# Fitting a nanobody to the McjB C-terminal domain

This site mixes exposed strand edges, aromatic rings and charged side chains. A binder has to cover the greasy parts while replacing the hydrogen bonds that the polar groups would otherwise make with water. The target is a Bacillota protein containing a microcin J25-processing protein McjB C-terminal domain, and the binder is a 122-residue nanobody.

Target: MKLARKLRLLLGLDKTALLSYLEAFLLLGWARTLLFRKFSKVAPSLGERGQETGRESDSALTPSMWRVAHSIQTVSQYTPWDSKCLVRAIAGMKMLERRGIGSTLYLGTAKDEDGKLIAHAWLRSGSHYISGAEVMDRFVVVDKFAKSAGTRSITEVSHDW

Starting binder: QVQLVESGGGSVQPGESLRLSCQASGRISSFNSMAWYRQAPGKQRELVARIFPEGMILYGDSAWGRFTISRDNTRNTVYLQMTSLNVEDTAVYYCNGRRRKSTDKATIEEYWGRGTQVTVSS

All structures and binding changes here are computational predictions, not observations. Numbering runs sequentially along each chain rather than following an antibody scheme. Each variant is built on and compared with the reference, meaning the best design so far.

## 1. F52->T/I57->P/R100->S

In the binder's CDR2, F52 rests against target Y129 and M136, and the backbone of I57 hydrogen-bonds to that of target S127 and Y129. In CDR3, R100 bonds to the backbone of target D137.

If these changes are introduced, the predicted verdict is a large impairment. No reliable pose emerges. Proline has no backbone NH to donate, and threonine and serine are much shorter than what they replace, so any of them could be responsible.

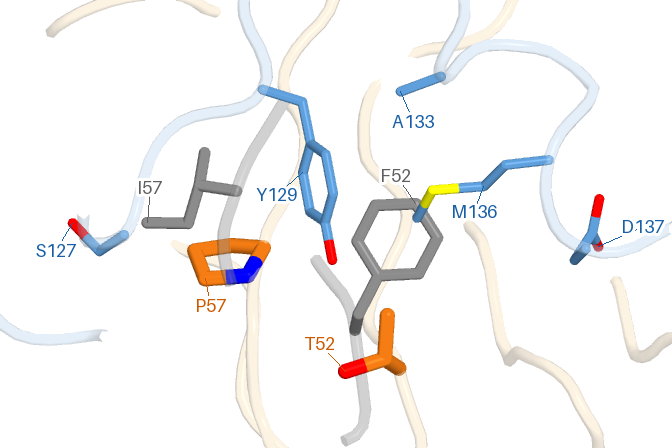
F52->T and I57->P near target S127, Y129 and M136, with old side chains gray, new ones orange and target residues blue. The close-ups each come from a single predicted structure, whose polar contacts are dashed; a bond that most other predictions lack is treated as absent in the text.

## 2. F52->L/M56->F/R100->A

Alongside F52 and R100, this alters CDR2's M56, which lies against target R55, S127 and Y129.

The combination leaves a much weaker predicted binder, with no trustworthy placement. Keeping 52 and 56 hydrophobic is apparently not enough, although losing R100's hydrogen bond could equally explain it.

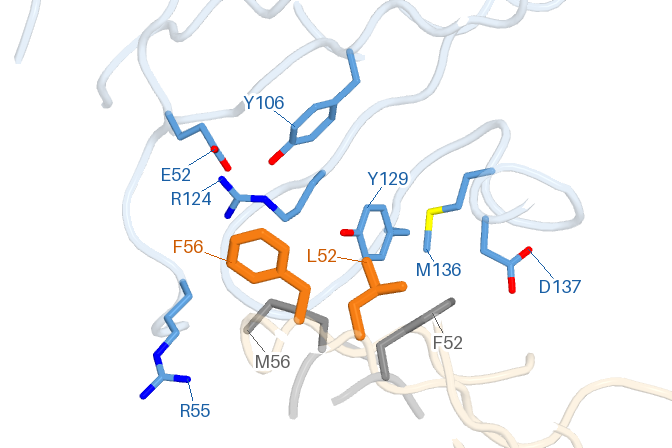
M56->F and F52->L near target R55, Y129 and M136.

## 3. T103->E

T103, in CDR3, makes no lasting contact with the target.

With T103->E in place, predicted binding is about the same as for the reference. The glutamate finds no steady partner either, so its charge probably stays in water.

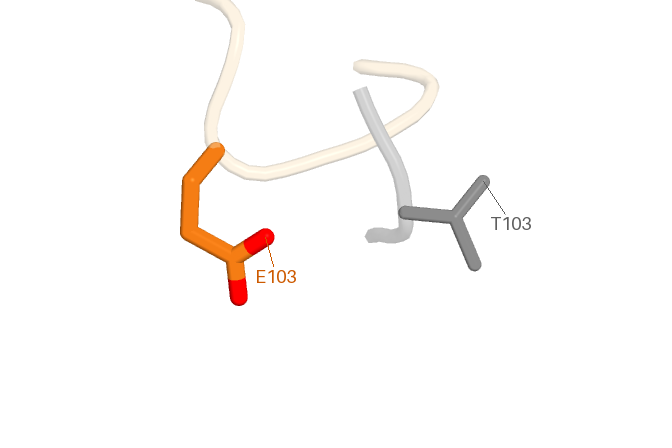
T103->E, with the old binder overlaid on the new pose and no target residue close enough to draw.

## 4. I57->L

I57 engages target S127 and Y129 through its backbone.

The prediction for I57->L is a gain of affinity. L57 keeps the backbone pairing and adds side-chain contact with target H128, while binder L58 loses touch with target Y129. Moving the branch point away from the backbone may let the side chain reach the histidine. This becomes the reference.

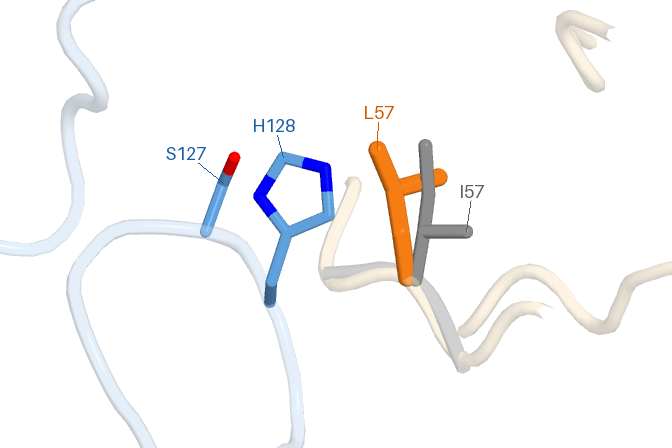
I57->L beside target S127 and H128.

## 5. T103->E

The same change is now made with L57 present, and T103 still has no stable partner.

For this variant, the computed strength of binding holds steady. E103 remains unengaged. Binder S33 gains a hydrogen bond to target D137 and L58 regains target Y129, without any clear benefit. The reference keeps T103.

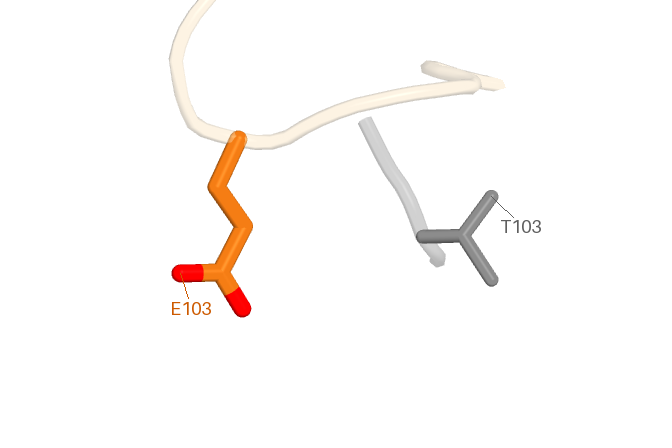
T103->E, with the old binder superimposed on the new pose and no target residue within drawing range.

## 6. E54->Y/G55->L/R100->E

In CDR2, E54 only grazes target R55, and G55 grazes target S127. R100 bonds to the backbone of target D137.

Introduce these changes and you get a steep decline in predicted binding. The model cannot settle on a pose. A glutamate at 100 could be repelled by target D137, and the added bulk could distort CDR2, but the effects cannot be separated.

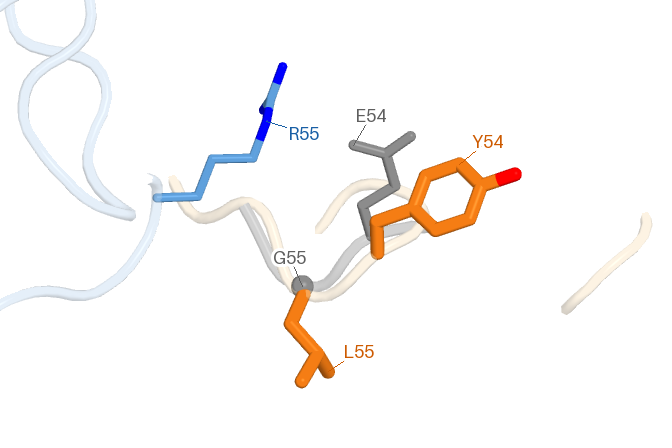
E54->Y and G55->L near target R55, with the variant laid onto the earlier design's pose.

## 7. F52->Y

The binder's F52 ring sits against target Y129 and M136.

If F52->Y is introduced, the predicted verdict is essentially no change. Tyrosine keeps those contacts and hydrogen-bonds to the backbone of target A133, while L58 again reaches target Y129. The new bond may only repay the cost of taking the hydroxyl out of water. F52 stays.

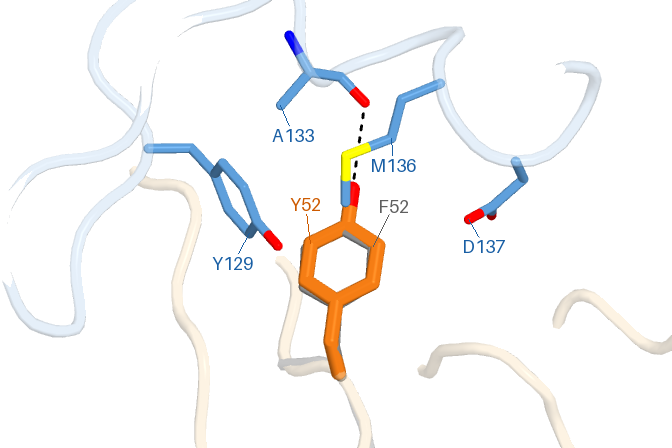
F52->Y among target Y129, A133, M136 and D137.

## 8. L57->P/L58->F/R100->L

L57 pairs with the target strand and touches its H128. Neighboring L58 covers target A133 and E134, and R100 bonds to the target backbone.

These changes leave a far weaker predicted binder, without a dependable pose. Proline plausibly disrupts the strand pairing, though a bulkier residue at 58 and a nonpolar one at 100 are also suspects.

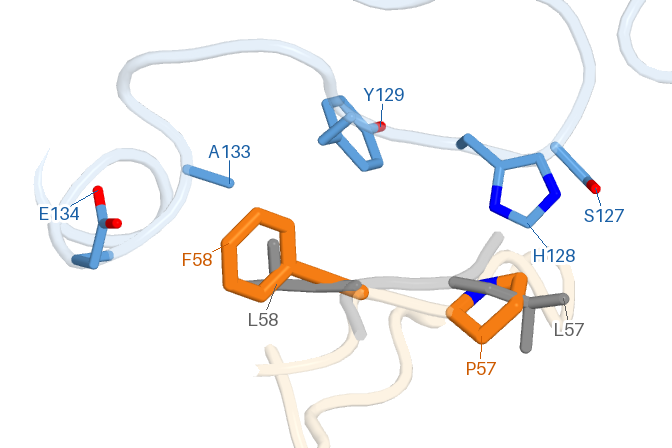
L58->F and L57->P near target S127, H128, Y129, A133 and E134.

## 9. R98->S

R98, in CDR3, hydrogen-bonds to the backbone of target E134 and forms a salt bridge with target D137.

With R98->S in place, predicted binding is much weaker than for the reference. Serine only brushes D137. This lone change suggests that the acidic patch needs arginine's reach, positive charge and hydrogen-bond donors.

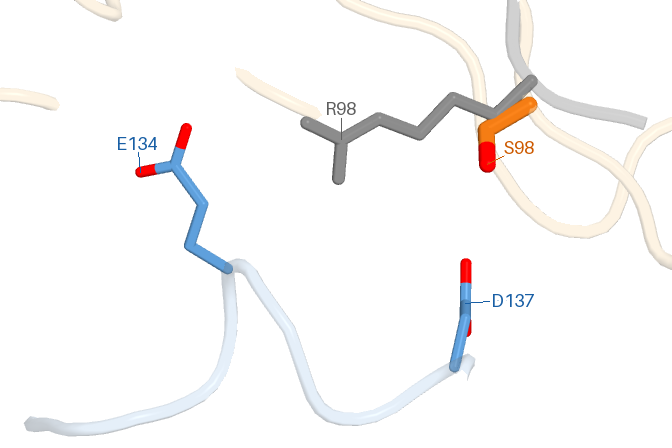
R98->S facing target E134 and D137.

## 10. G55->N/L58->I/Y59->S

Along CDR2, G55 skims target S127, L58 lies over target A133 and E134, and Y59 leans on target H128.

The predicted outcome is a large loss of affinity. N55 still only skims S127, and I58 contacts Y129 and A133 but no longer E134. S59 hardly reaches H128, which also loses binder L57. Uncovering that histidine is a likely contributor, though no change is isolated.

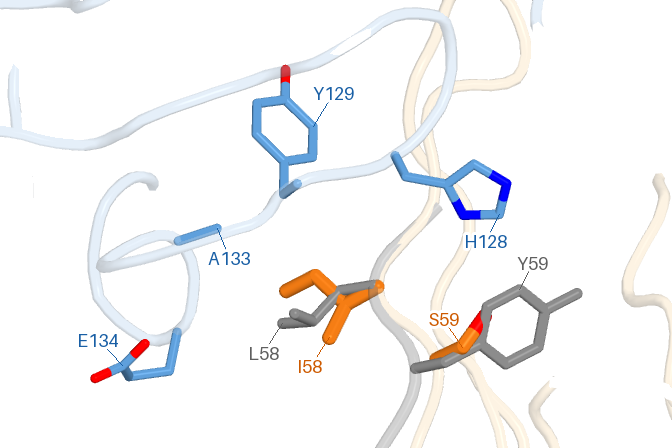
L58->I and Y59->S near target H128, Y129, A133 and E134.

## 11. S33->T/L57->V/Y59->R

S33, in CDR1, is at the fringe of target D137. L57 pairs with the target strand, and both it and Y59 touch target H128.

For this variant, the computed strength of binding shrinks sharply. No credible pose results, so it is only a guess that the shorter valine and charged arginine suit H128 poorly.

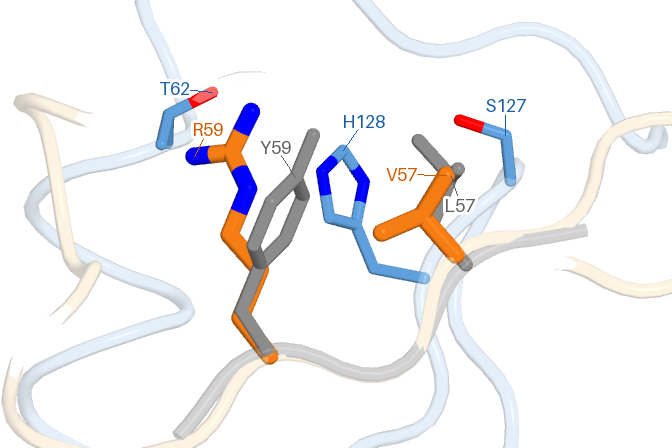
L57->V and Y59->R near target T62, S127 and H128, with the variant placed on the earlier design's pose.

## 12. M56->G

The binder's M56 lies against target R55, S127 and Y129.

Introduce M56->G and you get an improvement in predicted binding. Glycine makes only glancing contact with S127 and Y129, but binder E54 now settles against target R55 and hydrogen-bonds to Y129. S33 bonds to target D137, while L57 loses target H128. Removing the methionine probably gives E54 room, or lets the loop bend more favorably. This is the new reference.

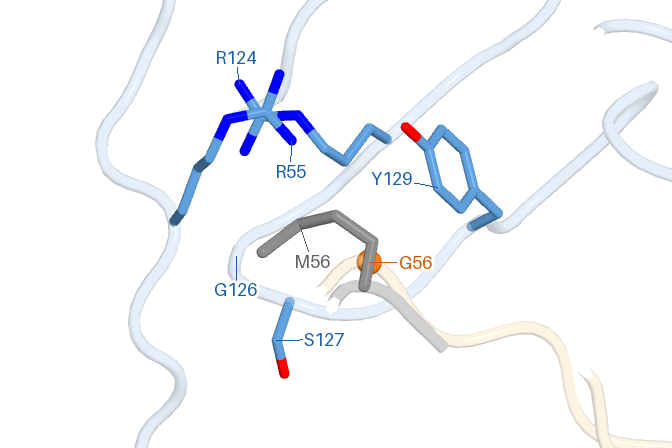
M56->G near target R55, S127 and Y129.

## 13. G55->Y

G55, now next to another glycine, lightly touches target S127.

If G55->Y is introduced, the predicted verdict is impairment. The tyrosine finds no steady partner, and L57 loses its packing against target S127. The loop may need backbone angles that glycine adopts more easily than other residues.

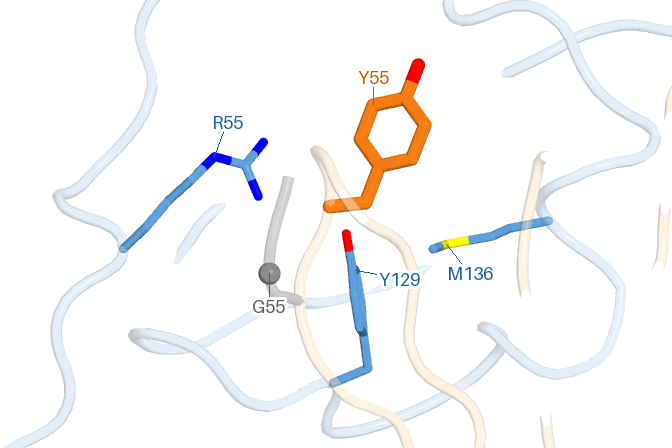
G55->Y with target R55, Y129 and M136, the old binder overlaid on the new pose.

## 14. T103->E/K105->Y/I108->V

All three positions are in CDR3. T103 and K105 have no persistent target contact, and I108 rests on target D137.

Together the changes leave a stronger predicted binder. Y105 lies against target K111, V108 against target R138, and E103 just reaches target V140. Binder D104 and A106 now pair backbone to backbone with K111, and A106's backbone also bonds to R138.

CDR3 seems to have docked along another strand edge, perhaps helped by removing a lysine near basic target residues. T103->E was neutral alone in earlier backgrounds, which hints at the other two changes without isolating either. All three are carried forward.

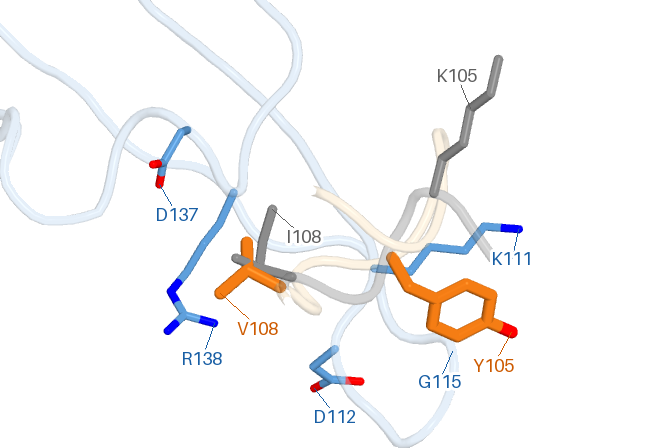
K105->Y and I108->V near target K111, D137 and R138, with the old binder overlaid on the new pose.

## 15. G55->I

The binder's G55 still makes only slight contact with target S127.

With G55->I in place, predicted binding is weaker than for the reference. Isoleucine does nestle against S127, and R98 and V108 gain packing with target D137. However, E54 loses its contact with target R55 and its bond to target Y129. As with tyrosine, a side chain here seems to disturb the neighbors more than it helps.

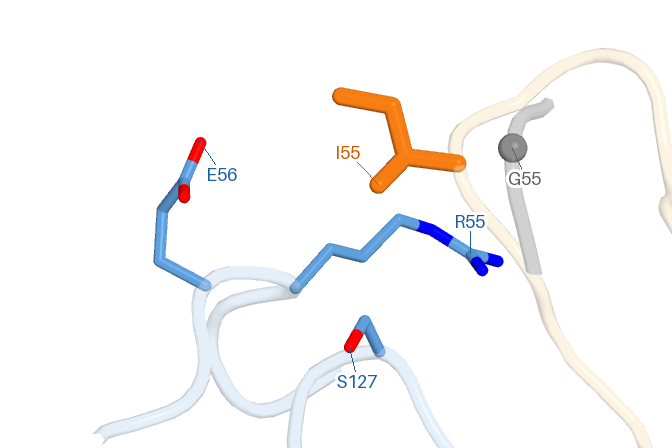
G55->I near target R55, E56 and S127.

## 16. G55->L/G56->R/L57->P

Both binder glycines skim target S127, and G56 also skims target Y129. L57 pairs with the backbone of those residues.

The prediction is a large loss of affinity, with no convincing pose. Lost flexibility, an arginine near target R55 and proline's missing NH could each contribute.

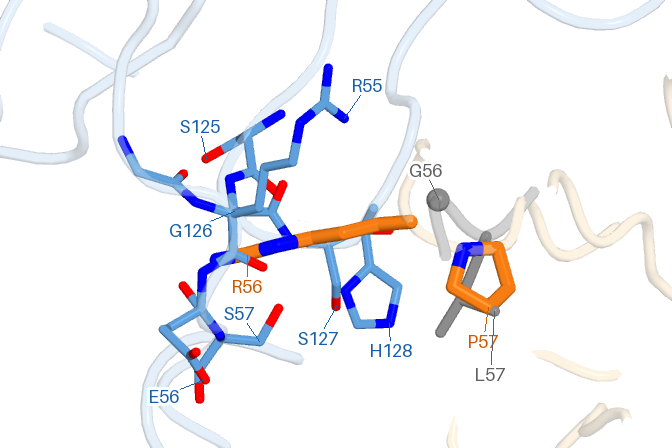
G56->R and L57->P near target R55, S127 and H128, with the variant laid onto the earlier design's pose.

## What this target wants from a binder

The best design is variant 14, carrying M56->G/I57->L/T103->E/K105->Y/I108->V. It has a confidently modelled interface and is predicted to bind far better than the start.

Final binder: QVQLVESGGGSVQPGESLRLSCQASGRISSFNSMAWYRQAPGKQRELVARIFPEGGLLYGDSAWGRFTISRDNTRNTVYLQMTSLNVEDTAVYYCNGRRRKSEDYATVEEYWGRGTQVTVSS

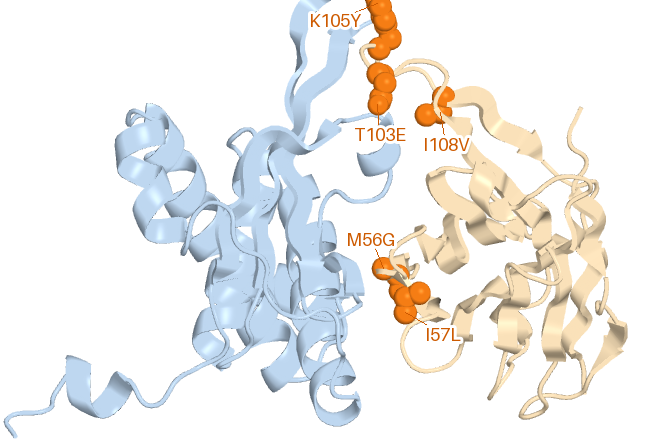
The final complex, with the target pale blue, the binder pale orange and side chains that differ from the start as orange spheres.

In CDR2, the predictions favor backbone pairing between binder 57 and target S127 and Y129, with leucine preferred to isoleucine. They favor glycine at 55 and 56, apparently letting E54 form a salt bridge with target R55. Either phenylalanine or tyrosine at 52 suits target Y129 and M136. L58 covers target A133 and E134, and Y59 covers target H128, though neither was changed alone.

In CDR3, they favor arginine at 98 for target E134 and D137. They also favor the E103/Y105/V108 combination, with the loop's backbone paired to target K111. Target R138 is met by binder R100, A106 and V108, and by a salt bridge from E110.

The framework contributes in the model too, although it was never varied. Y37 bonds to target E134, D61 bonds to target W66 and H70, and W64 lies against target T62, M65, W66 and H128.

The clearest things to avoid are shortening R98 to serine and adding bulk at 55. Proline at 57 and replacements of Y59 or R100 also accompany large predicted losses, but only in combination with other changes, so their individual costs remain uncertain.